Interviewer: The target is the head-to-tail stopper from Actinomycetes: MTFPFPAGETVTVVRAPLVDDGYGNQARDWPAAARTPHDGCAVAQGSRGGEAFTGDRNAVLSDLQVFMRPGADVVATDRLEVRGRTYEVVGEPFDWSSPFTGVRFGTVVYCNRVEG

The starting nanobody, numbered sequentially along its chain, is: EVQLLESGGGEVQPGGSLRLSCAASGFSFRFYIMSWYRQAPGKQREWVSTILATGAAMYAESVKGRFTISRDNAKNTLYLQMSSLRAEDTAVYYCAKLGPRKPGSSSQPSYYWGQGTLVTVKP

This is the structural model for those sequences.
Amino acid sequence: MTFPFPAGETVTVVRAPLVDDGYGNQARDWPAAARTPHDGCAVAQGSRGGEAFTGDRNAVLSDLQVFMRPGADVVATDRLEVRGRTYEVVGEPFDWSSPFTGVRFGTVVYCNRVEG
Amino acid sequence: EVQLLESGGGEVQPGGSLRLSCAASGFSFRFYIMSWYRQAPGKQREWVSTILATGAAMYAESVKGRFTISRDNAKNTLYLQMSSLRAEDTAVYYCAKLGPRKPGSSSQPSYYWGQGTLVTVKP
């Protein structure tokens, strides 16, 4: 078994524009959000669903880990739709590669369930 | 504290096989991506294989079909089964964990490394 995506799921990146609320504030306009499907993603349970006593104080606590193809267009302010549920991105997505050779493995996104 | 301890290295004839192990502690192993890297004398450390939390595996082209990465989450242990070994596989093999990421941290994590285990394939 050599593929990182044996069950290959579609994960949709949801990106809402900023709009004025009429009172000098800015808010995300989620009804107007652009939706971009990304096929062939791998989705795993995040560390938040695991043992709370890892001893690694810098660990990312998230509901899901999403592994996308290299160069996936996803940013920290996006939401993801996974299996009919909405998640918000935690931290910065990163394009994971070898620190020595630059071989690209994929884009890693941690995310937490958004209820609503 | 994250600790990674490799074992299973040694000398082997060309065409032979070895199984490397990496005993992991200090984190909830089952939720983390784990990798093997190697470094031959005088060369840059290079990626060998990665296994995702799902069990899905990726391999460097030079080892595809000869090496198999696996994990035993009950034993917190990462494995590399190496077969059809060649002189070019001679290297110190390192277990690696993708480093921690704080909420809101920068995009590139660091790595945690083991001490390494030497594999020598006789000429």
């Amino acid at each position: 078994m050599t593929f990182p995506f044996p069950a290959g799921e579609t994960v949709t990146v949801v990106r809402a524009p900023l709009v004025d609320d009429g009172y000098g504030n800015q808010a995300r306009d989620w009804p107007a959000a652009a939706r971009t499907p990304h096929d062939g993603c791998a989705v795993a349970q995040g560390s938040r669903g695991g043992e709370a006593f890892t001893g690694d104080r810098n660990a990312v606590l998230s509901d899901l880990q999403v592994f996308m193809r290299p160069g996936a267009d996803v940013v920290a302010t996006d939401r993801l739709e996974v299996r009919g549920r909405t998640y918000e991105v935690v931290g910065e997505p990163f394009d994971w590669s070898s620190p020595f050779t630059g071989v690209r493995f994929g884009t890693v996104v941690y995310c937490n369930r958004v209820e609503g | 504290e994250v600790q990674l301890l490799e074992s299973g290295g040694g000398e082997v004839q060309p065409g032979g096989s070895l199984r490397l192990s990496c005993a992991a502690s200090g984190f909830s192993f089952r939720f983390y991506i784990m990798s093997w890297y190697r470094q031959a004398p005088g060369k840059q450390r290079e990626w060998v294989s990665t296994i995702l939390a799902t069990g899905a595996a990726m391999y460097a082209e030079s080892v595809k079909g000869r090496f198999t990465i696996s994990r035993d989450n009950a034993k917190n242990t990462l494995y590399l089964q190496m077969s059809s070994l060649r002189a070019e596989d001679t290297a110190v093999y390192y277990c690696a964990k993708l480093g921690p990421r704080k909420p809101g941290s920068s995009s590139q994590p660091s790595y945690y490394w083991g001490q390494g285990t030497l594999v020598t394939v006789k000429p």

Designer: Every structure and binding effect here is computed rather than measured.

Interviewer: Is the nanobody's Y32R variant worth synthesizing for tighter binding?

Designer: No, it is predicted to bind worse. Y32, in CDR1, only grazes target A59, yet with arginine the binder has no reliable placement. That faint contact doesn't explain the loss.

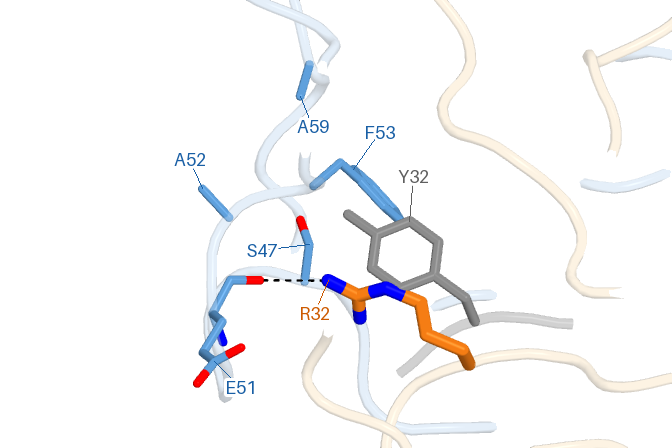
Y32R near target S47, E51, F53 and A59, with the old side chain gray, the new one orange and target residues blue. Each close-up shows one of several predicted models, with close polar atoms joined by dashes; the description keeps to bonds found in a majority of the models.

Interviewer: Is F31R/M58L/L98I a favourable change?

Designer: No, the prediction is strongly unfavourable. Binder F31 lies against target Q45 through S47 and G50, M58 against target P4 and F105, and L98 against target W96. The variant finds no dependable pose, perhaps because several packing sites change at once.

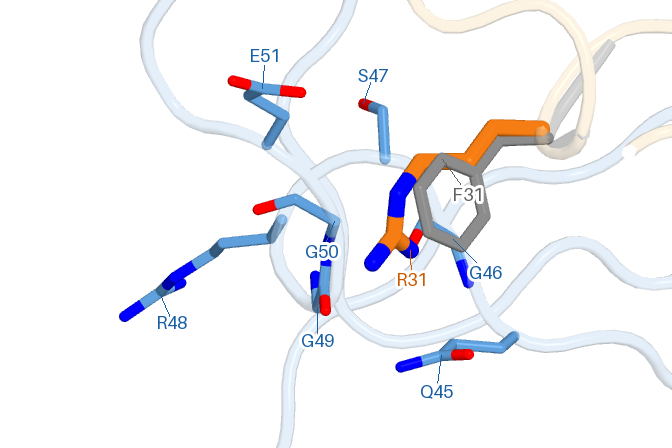
F31R, with the variant laid onto the earlier pose, beside target Q45 through E51.

Interviewer: Does G26I disrupt association?

Designer: No, modelled association is about the same, so the start remains the baseline. G26 in CDR1 skims target T54 through D56, while isoleucine makes no lasting contact. Binder S28 gains packing on target F53, without evident benefit.

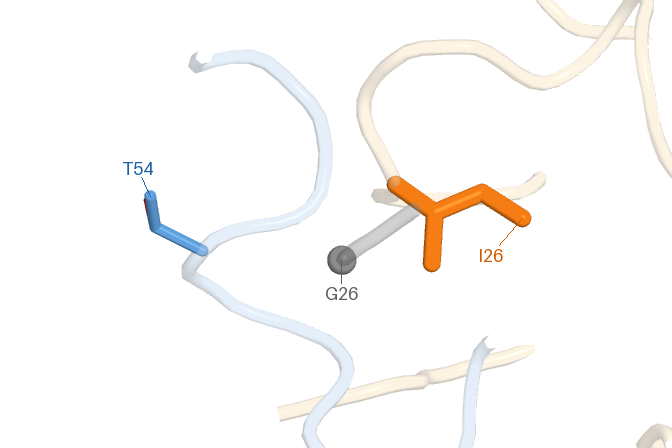
G26I beside target T54.

Interviewer: With F31Y/A56N, is binding tightened or loosened?

Designer: Tightened, the prediction says, and this becomes the baseline. Y31 keeps an aromatic ring against target Q45 through S47, along with the backbone hydrogen bond to target Q65. In CDR2, position 56 trades target P4 for F5, while M58 loses its packing. Neither swap can be credited alone.

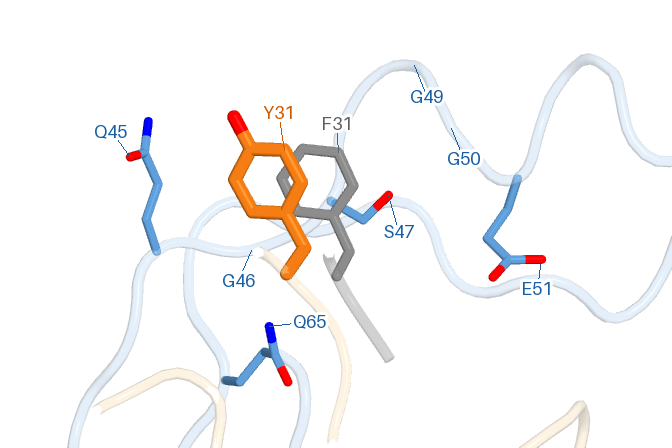
F31Y with target Q45, G46, S47 and Q65.

Interviewer: Would Y32N/R101S be worth making?

Designer: Probably not; predicted binding looks unchanged. Neither residue at 32 holds a steady contact. In CDR3, serine gives up R101's packing and hydrogen bond with target E92 but still meets target F94, suggesting the E92 contacts are dispensable here.

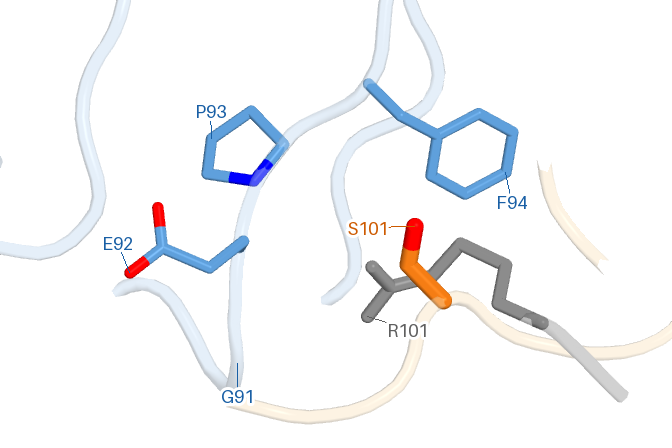
R101S near target G91 through F94.

Interviewer: Does L98M/P100K/Y111I favour binding?

Designer: No, it is computed to be far worse, with no trustworthy pose. In the baseline's CDR3, L98 rests on target W96, P100 brushes target D56 and N58, and Y111 hydrogen-bonds to target W96 and meets P99. Disturbing the fit around that tryptophan may be responsible.

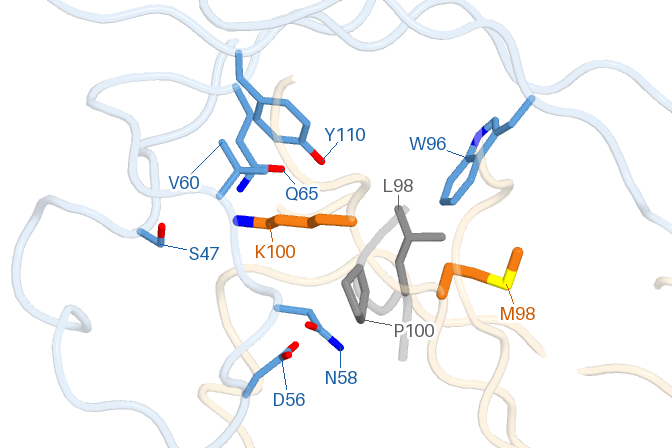
P100K and L98M near target D56, N58, W96 and Y110.

Interviewer: Does I33A interfere with association?

Designer: Yes, predicted association weakens. I33 in CDR1 spans target F67 and W96, whereas alanine reaches only W96. The larger hydrophobic side chain probably fills space between those rings that a methyl group leaves empty.

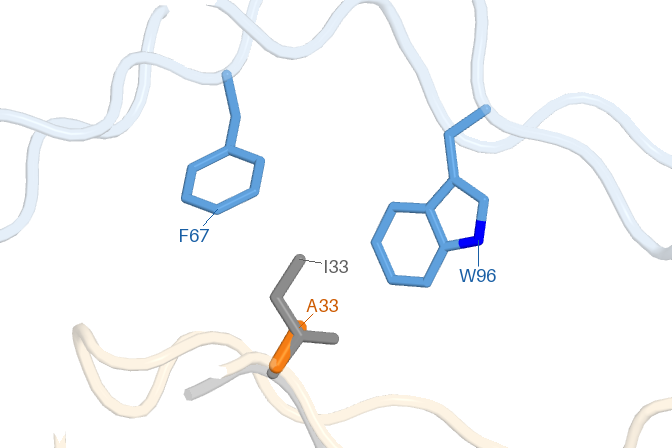
I33A with target F67 and W96.

Interviewer: Does Y32H/L52M/Y111L tighten or loosen binding?

Designer: It loosens it greatly in the prediction. Binder Y32 has no stable partner, but L52 in CDR2 sits against target F5 and F67, and leucine at 111 cannot keep the hydrogen bond to target W96. Without a credible pose, I can't apportion the damage.

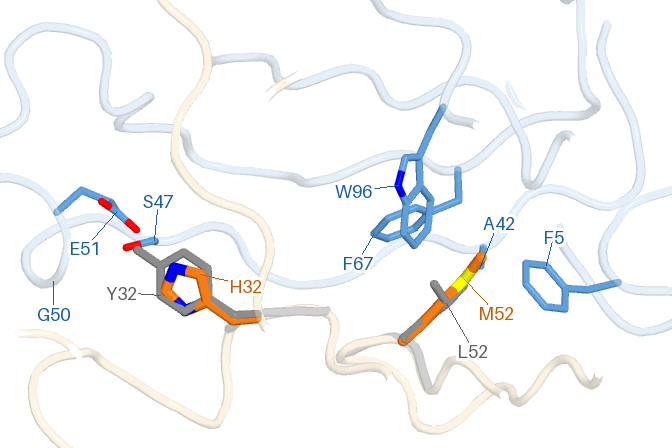
L52M and Y32H, with the variant laid onto the earlier pose, near target F5, S47, F67 and W96.

Interviewer: Is P100L/Y111H worth synthesizing?

Designer: No, it is expected to bind worse. L100 gains packing on target A59 and Y110. H111 stays on target P99 but lacks the hydrogen bond to target W96, which also loses contact with binder P109. Added packing in one place doesn't guarantee a better interface.

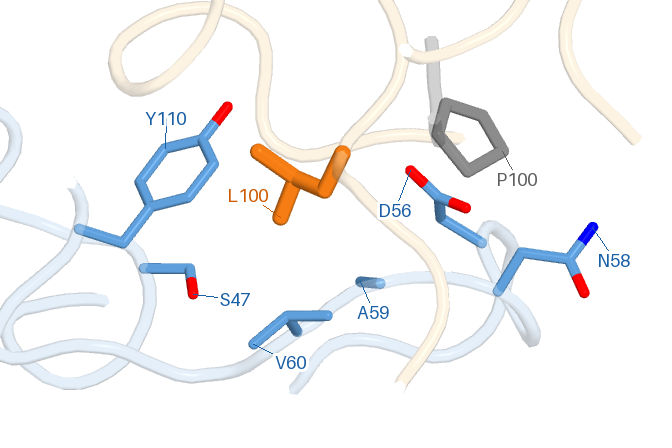
P100L near target D56, N58, A59 and Y110.

Interviewer: Would you call Y32R/S35Y/L98I favourable?

Designer: No, it is modelled as much worse, with no convincing placement. Binder S35 just reaches target W96, and L98 packs against it, so a bulky tyrosine or differently branched isoleucine might crowd that ring. But Y32R already hurts alone in the first round.

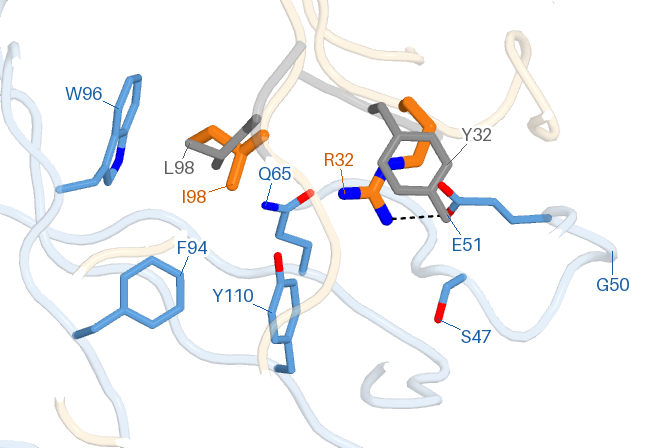
Y32R and L98I near target S47, E51, F94 and W96.

Interviewer: Does Y32K/P100K disrupt association?

Designer: Yes, computed association is weaker. K32 grazes target D56 and K100 settles against target N58, but binder Y31 loses its backbone hydrogen bond to target Q65. Neither lysine forms a salt bridge, despite the acidic residue nearby.

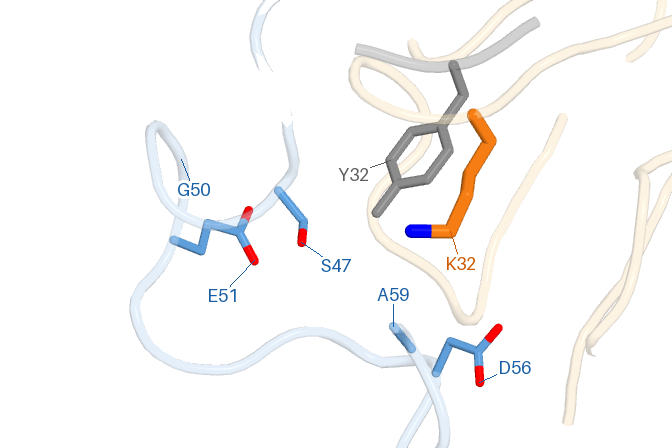
Y32K near target S47, E51, D56 and A59.

Interviewer: Is binding tighter or looser with T54Y/S107M?

Designer: Far looser, by the prediction, and the pose is uncertain. T54 in CDR2 lies along the target strand from A42 to A44, where tyrosine may be too large. S107 in CDR3 only skims target F94, though methionine there could also contribute.

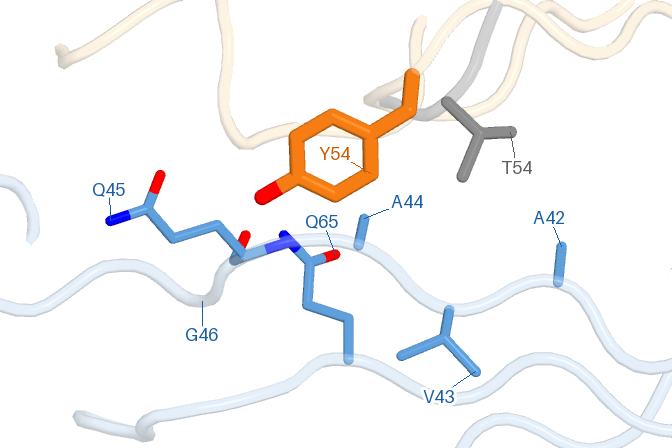
T54Y, with the variant laid onto the earlier pose, beside target A42 through G46 and Q65.

Interviewer: Is P103R worth making?

Designer: Yes, likely: predicted binding improves, making it the baseline. P103 in CDR3 has no steady contact. Arginine packs on target N58, pairs with it backbone to backbone, and hydrogen-bonds to the backbone of target A59. Proline lacks an amide hydrogen and restricts the chain, so removing it may matter more than adding charge.

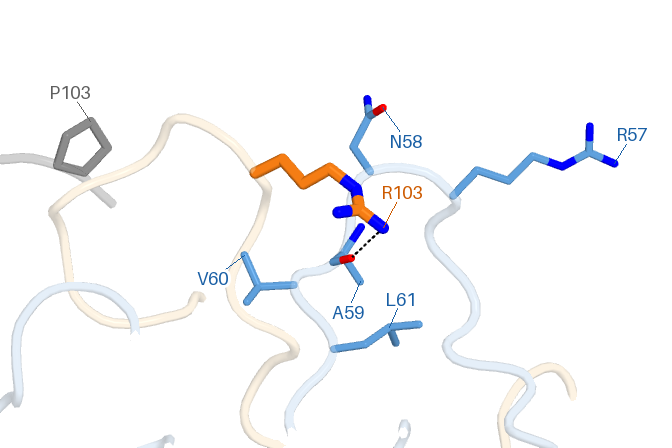
P103R, with the old binder laid onto the new pose, beside target R57 through L61.

Interviewer: Is G26R/A57F favourable?

Designer: It is predicted to be neutral, so the baseline stays. Position 26 loses a glancing contact with target F53, and F57 in CDR2 merely brushes target F5. Neither larger side chain finds much to engage.

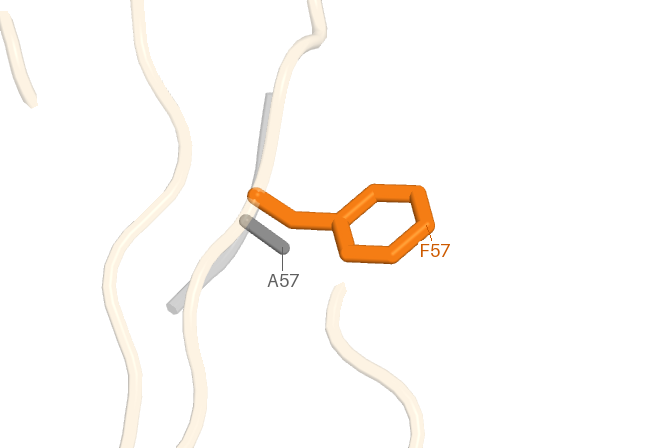
A57F, with no target residue close enough to be drawn.

Interviewer: Does T54L/R103Y/Y111L disrupt association?

Designer: No, modelled association is promoted, and all three swaps carry forward. Y103 keeps the backbone pairing with target N58 and spreads over A59, V60 and G91. L54 retains only target A44, and L111 keeps target P99 without the W96 hydrogen bond. Tyrosine's broad ring may supply the gain, though it isn't tested alone. Evidently that hydrogen bond is not essential in this combination.

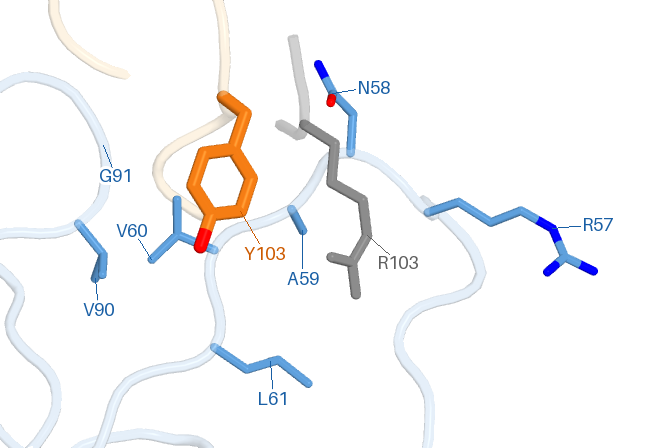
R103Y with target N58, A59, V60 and G91.

Interviewer: With L54S/A57T, is binding tightened or loosened?

Designer: Tightened in the prediction, so both are kept. S54 still meets target A44, and T57 lightly touches target F5. Binder K102 gains packing on target D56, while Y103 loses target G91. A small polar residue may suit the strand, but these contacts don't clearly explain the gain.

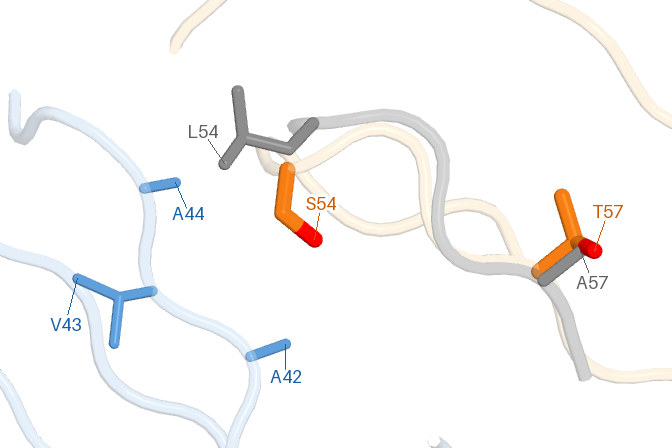
L54S and A57T with target A42, V43 and A44.

Interviewer: Which variant ranks best overall?

Designer: That last one, F31Y/T54S/A56N/A57T/P103Y/Y111L relative to the start. It is predicted to bind far better, with a confidently modelled interface: EVQLLESGGGEVQPGGSLRLSCAASGFSFRYYIMSWYRQAPGKQREWVSTILASGNTMYAESVKGRFTISRDNAKNTLYLQMSSLRAEDTAVYYCAKLGPRKYGSSSQPSLYWGQGTLVTVKP

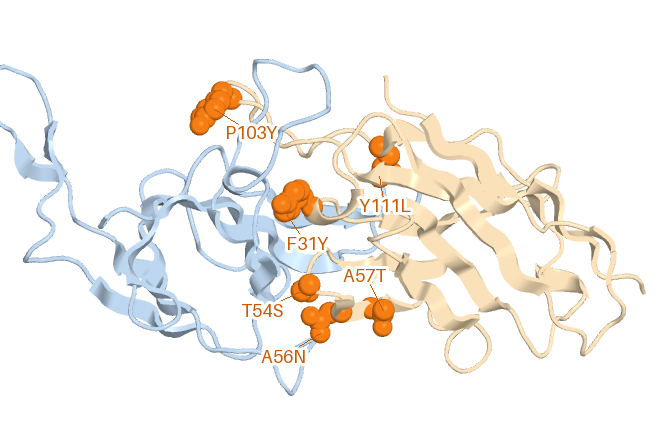
The final complex, with the target pale blue, the binder pale orange and side chains that differ from the start as orange spheres.

Interviewer: What does this target want from a binder?

Designer: The predictions favour hydrophobic cover for its aromatic residues: binder I33 and L98 on target W96, L52 on target F5 and F67, and framework Y37, R45 and W113 around target F100. They also favour an aromatic at binder 31, against target Q45 through S47.

In CDR3, they favour backbone pairing, from binder 103 to target N58 and from binder 101 to target V60. Arginine or tyrosine serves at 103, and K102 adds a salt bridge to target D56 in the best design. At 111, tyrosine or leucine can cover target P99.

They argue against proline at binder 103, alanine at 33 and arginine at 32. Less certainly, since those swaps come in groups, they also argue against replacing L98 or P100, or putting a bulky ring at 35 or 54.